Researcher: The target is a transcriptional repressor from unclassified Actinomycetota, possibly a single domain of it.

Target sequence: MSDNSRDALVVDAFERLGVPLTRQRRRVWEYFSTCARASTIAEAAAAVGSDGVGQATVYRTVALLNEMGLLVRVQTSHPEACYTAIGVGHTHPLVCHRCRKVVQFDGEGDLSVLERHLEATTGFSVYGHHLEVYGVCPACVAQAGTSVAGEAGEP

Starting minibinder: MRRRFRLELPGLEFELVVDDDDVVTVEADDNPTVRMYERENGIEIEIEFPGGRRIRLIFFRRN

Predicted complex (target, then binder):
Amino acid sequence: MSDNSRDALVVDAFERLGVPLTRQRRRVWEYFSTCARASTIAEAAAAVGSDGVGQATVYRTVALLNEMGLLVRVQTSHPEACYTAIGVGHTHPLVCHRCRKVVQFDGEGDLSVLERHLEATTGFSVYGHHLEVYGVCPACVAQAGTSVAGEAGEP
Amino acid sequence: MRRRFRLELPGLEFELVVDDDDVVTVEADDNPTVRMYERENGIEIEIEFPGGRRIRLIFFRRN
């Protein structure tokens, strides 16, 4: 995945909505799009503060990016809401709910069949889907249970 | 009557089952908990497995 591809995502989204992609908003996007973990607004604010981006700007920018579908709110063990940037293409987040590590994985294909079935049975007109998978990463499994899975690479 | 849909995700395999009342359930070896919510932007299905793995499926409806 290319960093240029993620930049194109944000540029295109802001252009479609006619909303300015300011230096501060771009910096907030760059923080989330390069972070390996889902982050809270407070964590993002702490990270971008030295670049002249205030907390109010971070809060409003996260809300805007979430409304645009570029940031996804994910559930974790952290008491505050956590967000991760979407991947490029048809990818879905796999989230460790203990350490908040996020890995994007490619689509599964079979969900389109389920979409058609749900349309037929519920009467909804479905135009797309989003899939989020939550679990515990190998490192957290190893720490919690002294399991060999995280150290030996076994499942 | 009942329709079954198999999904294979990294490290997880299960079937979604839709019954005659359009209730969505999940069939897997470990009996996950399934919740379905109608949201403003579509249908959300939450599946929680014993071991802590969770799946959120969100099907978007056309505006």

Modeller: Every structure and binding outcome here is a computed prediction, not a measurement.

Researcher: What does P10D+F59L do to the starting binder?

Modeller: It is predicted to diminish binding, so the start remains the running best. A loop proline becomes acidic and strand 6 loses an aromatic ring. Neither design can be placed reliably on the target, so contacts cannot explain the difference.

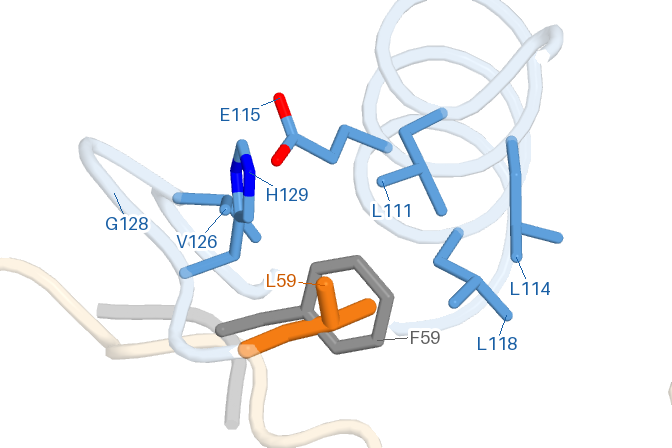
Binder edit F59L, with the old side chain gray, the new one orange, and target residues including L111, L114 and L118 blue. Each close-up shows one of several predicted models, with close polar atoms joined by dashes; the text goes by what most predictions agree on, which may be fewer bonds.

Researcher: What about I55V+I58T, both in strand 6?

Modeller: This pair is predicted to boost binding and is carried forward. The binder now takes a defined position: its T58 forms a backbone-to-backbone hydrogen bond with target H130, and its V55 grazes target E132 and V133. Both new residues keep the beta-branching that suits a strand, with less hydrophobic bulk. That may help the strands pair, though neither edit can be credited alone.

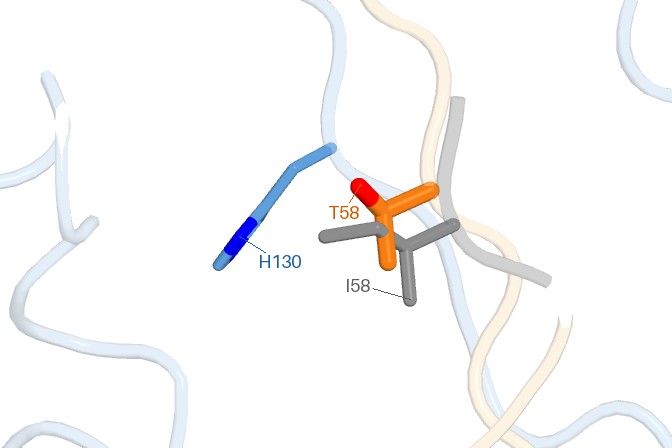
Binder edit I58T with target H130.

Researcher: How does E8L+F59Y compare with that running best?

Modeller: It is predicted to be damaging and is dropped. In binder strand 1, L8 keeps the backbone hydrogen bond to target E108 and adds packing. Binder F59 sits in a largely hydrophobic patch including target L111, L114, L118 and V126. Tyrosine keeps most of those contacts but trades packing against L111 for a hydrogen bond to its backbone. Burying a hydroxyl may be costly, although E8L could also be responsible.

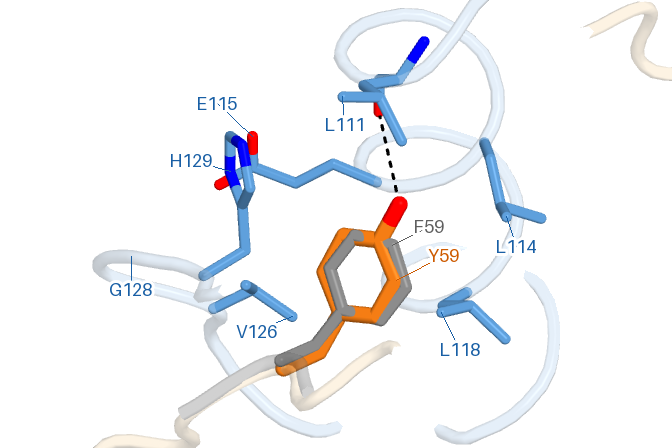
Binder edit F59Y with target residues including L111, L114, L118 and V126.

Researcher: And E38W, in strand 4?

Modeller: The edit is predicted to be tolerated, with no clear gain, so the running best stands. The glutamate only brushes target F124, whereas tryptophan rests against target T122. That added packing apparently counts for little.

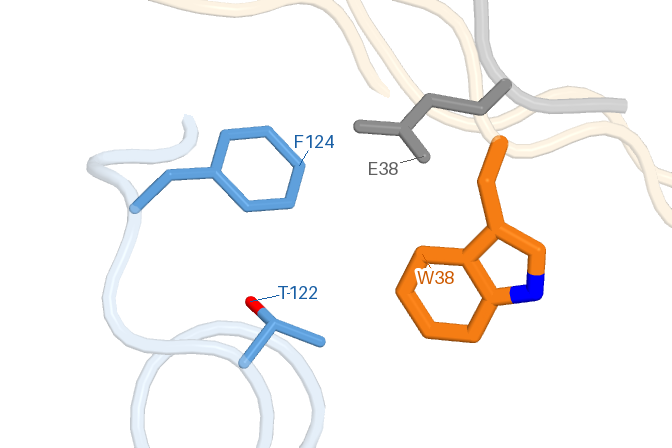
Binder edit E38W with target T122 and F124.

Researcher: What happens with R56I+R61P in strand 6?

Modeller: Binding is predicted to diminish, and both arginines stay. Binder R56 makes a salt bridge and backbone pairing with target E132, plus hydrogen bonds to target Y134 and the R73 backbone. Binder R61 lies against target F124. The edited design has no reliable placement. Isoleucine cannot supply those polar side-chain contacts, and proline tends to disrupt strands, so either could be at fault.

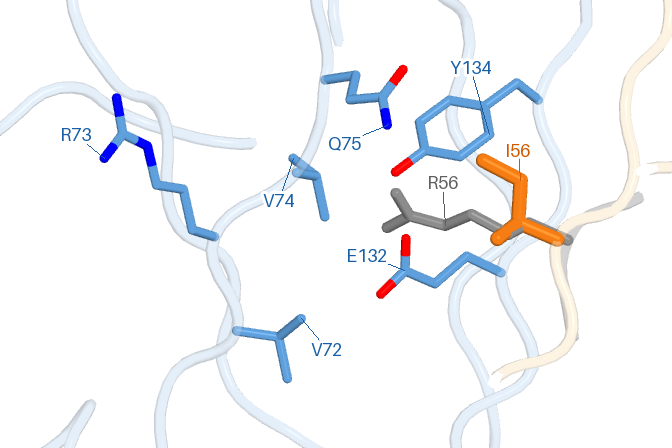
Binder edit R56I with target residues including R73, E132 and Y134.

Researcher: The next step is E8D, in strand 1.

Modeller: It is predicted to leave binding about unchanged and is not adopted. The backbone hydrogen bond to target E108 gives way to glancing contact with target G107, E108 and G109, suggesting that this bond is dispensable.

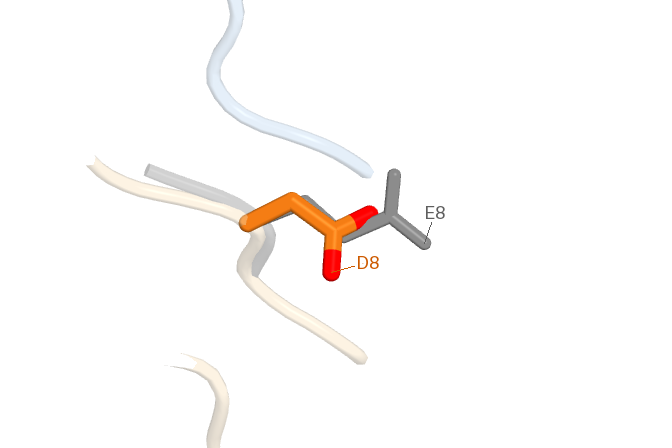
Binder edit E8D, with no target residue near enough to draw.

Researcher: How does R6Y+E44L fare?

Modeller: The pair is predicted to be damaging and is set aside. Binder R6, in strand 1, hydrogen-bonds through its backbone to target D110, while binder E44, in strand 5, has no lasting target contact. Afterwards the binding arrangement is uncertain. Tyrosine could in principle make the same backbone bonds, so the contacts leave the cause open.

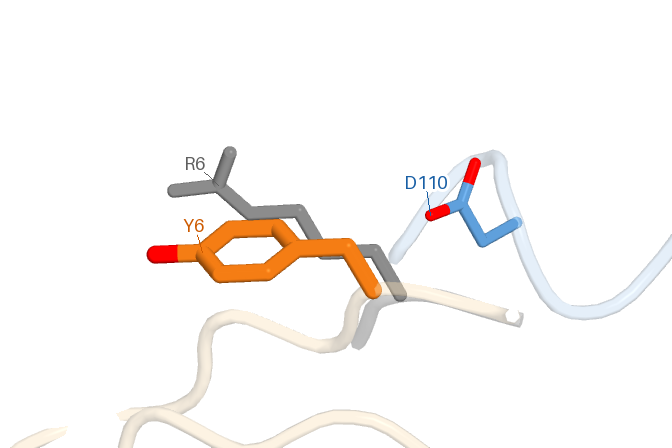
Binder edit R6Y with target D110.

Researcher: What of R53L+R56E, in strand 6?

Modeller: These edits are predicted to diminish binding, so neither is kept. In the running best, R53 leans on target V133 and R56 pairs with target E132, but the variant finds no convincing fit. Glutamate would put a negative charge beside E132, making repulsion plausible, though R53L may contribute.

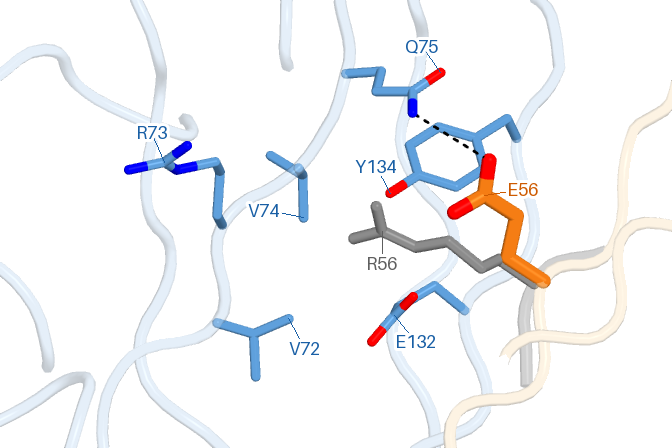
Binder edit R56E with target residues including R73, E132 and Y134.

Researcher: And R54S+F60T, along the same strand?

Modeller: This step is predicted to be damaging, and the running best holds. Binder R54 hydrogen-bonds to target Q75 and both packs and pairs backbones with target Y134. Binder F60 pairs with the backbone of target Y127 and G128 and lies along Y127 through H130. With the smaller residues no dependable complex emerges, perhaps because they cover too little of the target strand.

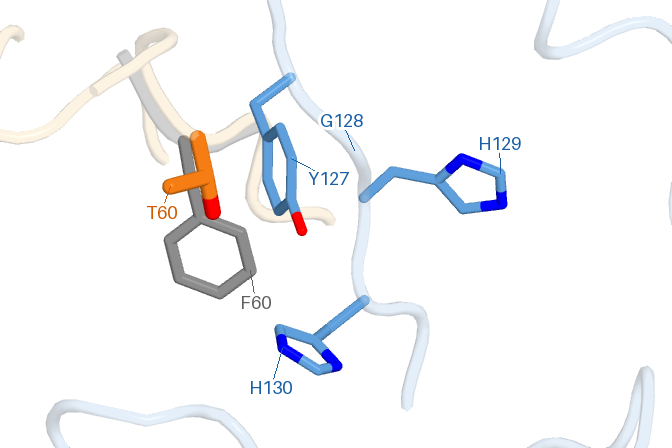
Binder edit F60T with target Y127, G128, H129 and H130.

Researcher: What does V17I+R54F give?

Modeller: Predicted binding diminishes, and the pair is discarded. Binder position 17, in strand 2, has no persistent target contact either way. Binder F54 retains backbone pairing and packing with target Y134, and binder R56 gains packing there, but the hydrogen bond to target Q75 becomes simple packing. Losing that polar contact may matter, though an effect of V17I cannot be excluded.

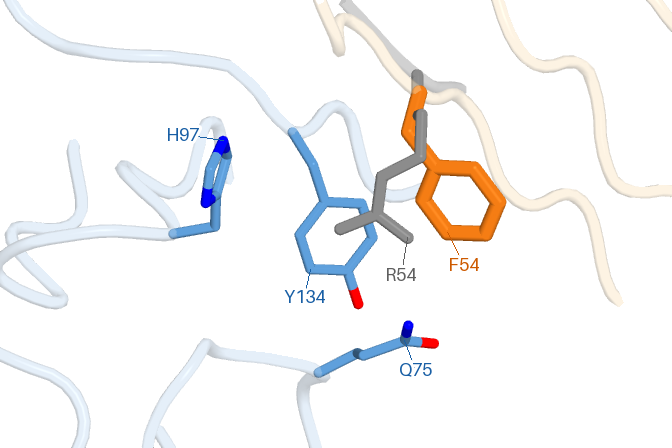
Binder edit R54F with target Q75, H97 and Y134.

Researcher: How about V18E+R56S?

Modeller: That combination is predicted to be damaging and is left behind. Binder V18, in strand 2, rests against target H117, and the edited binder has no clear position. Serine is probably too short to replace arginine's links to target R73, E132 and Y134, while a charge at binder position 18 could also disturb packing.

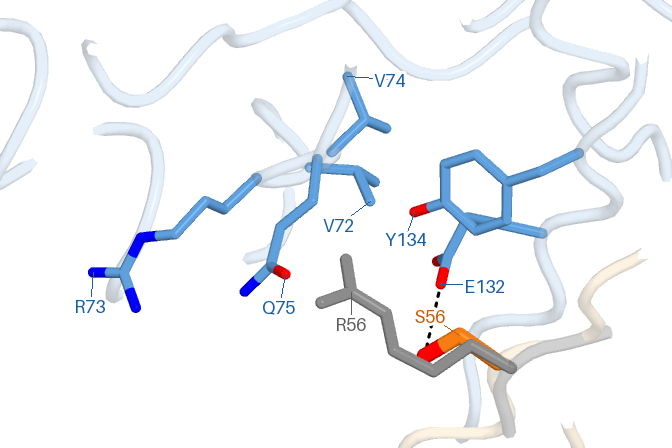
Binder edit R56S with target residues including R73, E132 and Y134.

Researcher: And R54F+R61Q?

Modeller: It is predicted to diminish binding, so both arginines remain. They contact target Q75, Y134 and F124 from opposite ends of binder strand 6, and without them the placement becomes unreliable. The earlier design containing R54F still had a defined position, which hints that R61Q adds to the harm.

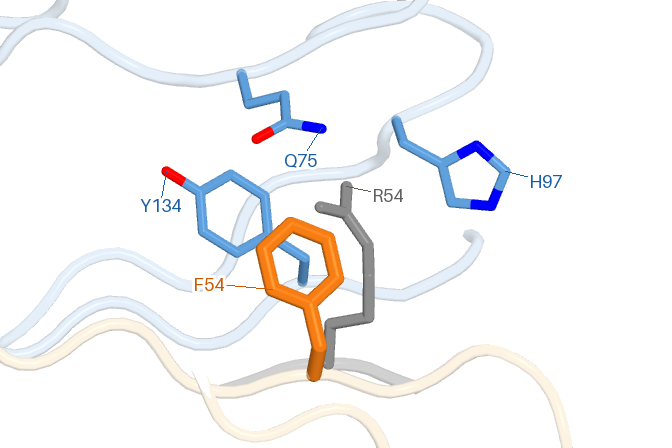
Binder edit R54F alongside target Q75, H97 and Y134.

Researcher: What does L7F do in strand 1?

Modeller: It is predicted to boost binding greatly and joins the running best. Leucine packs against target L111 alone, while phenylalanine also reaches target E108 and D110. The broad ring probably fits more fully where this target loop meets the helix. Binder L9 loses contact with target F105, but that appears to be outweighed.

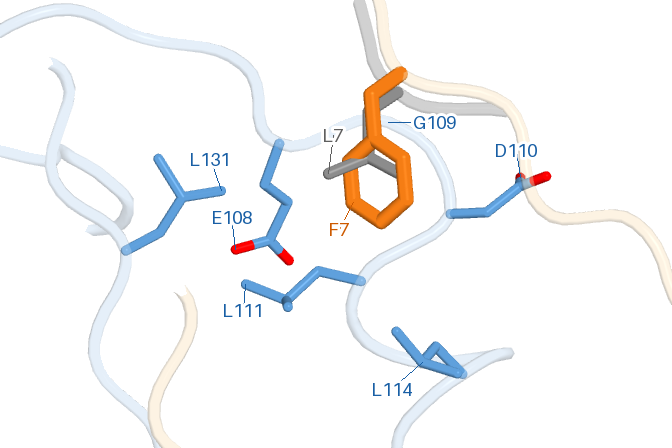
Binder edit L7F with target residues including E108, D110 and L111.

Researcher: Next is D22N+L57M, in strands 3 and 6.

Modeller: Together they are predicted to be advantageous, and both are carried forward. Binder D22 only skims target T121, whereas the neutral amide of N22 hydrogen-bonds to it. Binder M57 keeps leucine's contacts with target L111 and L131, and binder F7 gains packing against target G109. The benefit could come from the new hydrogen bond, methionine's flexible fit, or both.

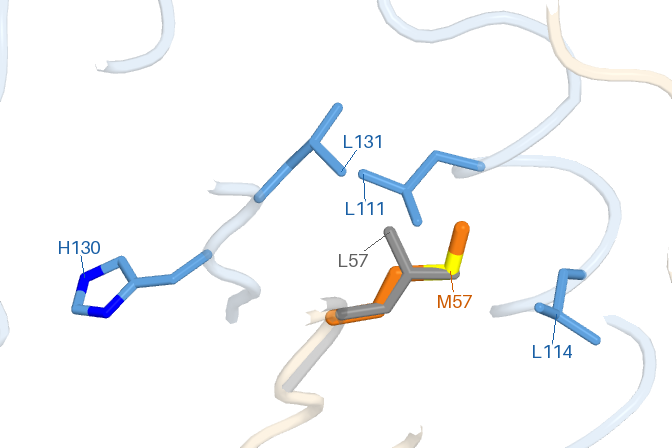
Binder edit L57M with target L111, L114, H130 and L131.

Researcher: What follows from E40P+R53I?

Modeller: The prediction is for diminished binding, so the running best is unchanged. Binder loop position 40 makes no consistent target contact before or after. Binder R53 packs against target V133, but isoleucine only grazes V133 and Y134. Binder F7, L9 and R56 also lose packing with target G109, V133 and E132, respectively. This suggests a wider loosening that new contact between binder I43 and target F124 does not offset.

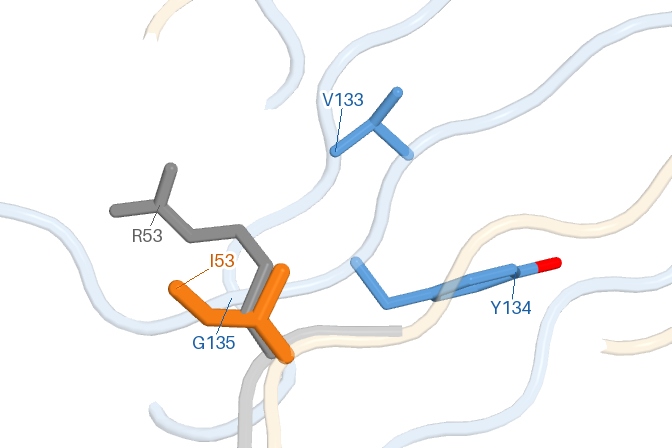
Binder edit R53I with target V133, Y134 and G135.

Researcher: And G42E, in strand 5?

Modeller: It is predicted to be tolerated without real benefit, and is not kept. Neither residue makes sustained contact with the target, consistent with a neutral result.

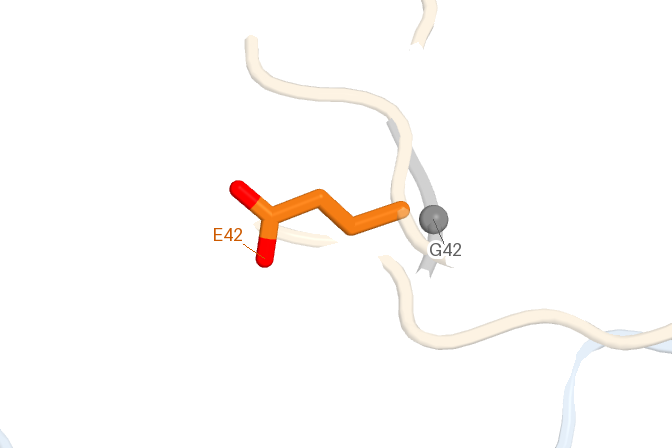
Binder edit G42E, with no target residue close enough to show.

Researcher: Which design is best overall?

Modeller: The one carrying L7F+D22N+I55V+L57M+I58T, which has a confidently modelled interface and is predicted to bind far better than the start.

Final sequence: MRRRFRFELPGLEFELVVDDDNVVTVEADDNPTVRMYERENGIEIEIEFPGGRRVRMTFFRRN

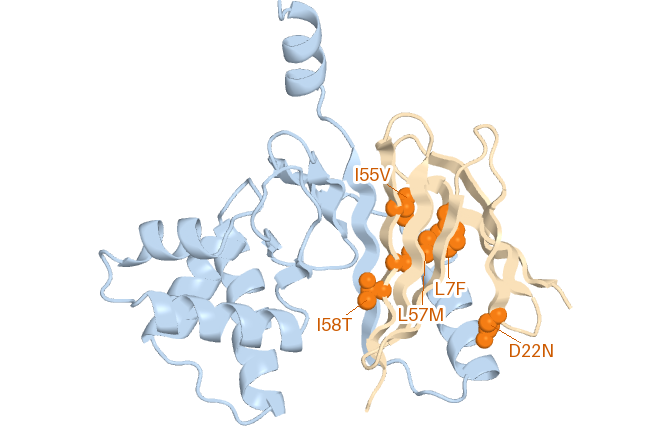
The whole final complex, with the target pale blue, the binder pale orange, and side chains that differ from the start as orange spheres.

Researcher: What does this target want from a binder?

Modeller: The predictions favor a strand that pairs with the target backbone from Y127 to Y134, here through binder positions 54, 56, 58 and 60. That arrangement emerges when binder V55 and T58 arrive together. Hydrophobic side chains cover the area around target L111: M57, F59 and the ring of F7, the only gain traced to a single edit. Binder F5 lies against the target helix and F60 along the target strand. Polar contacts complete the interface, with binder R56 facing target E132, R54 reaching Q75, and N22 reaching T121.

The predictions disfavor replacing the binder's arginines at 6, 53, 54, 56 and 61, shrinking F59 or F60, or adding a hydroxyl at 59, although all these warnings come from paired edits. Extra bulk at binder position 38, a shorter acid at 8 and a charge at 42 are predicted to be tolerated but bring no clear gain.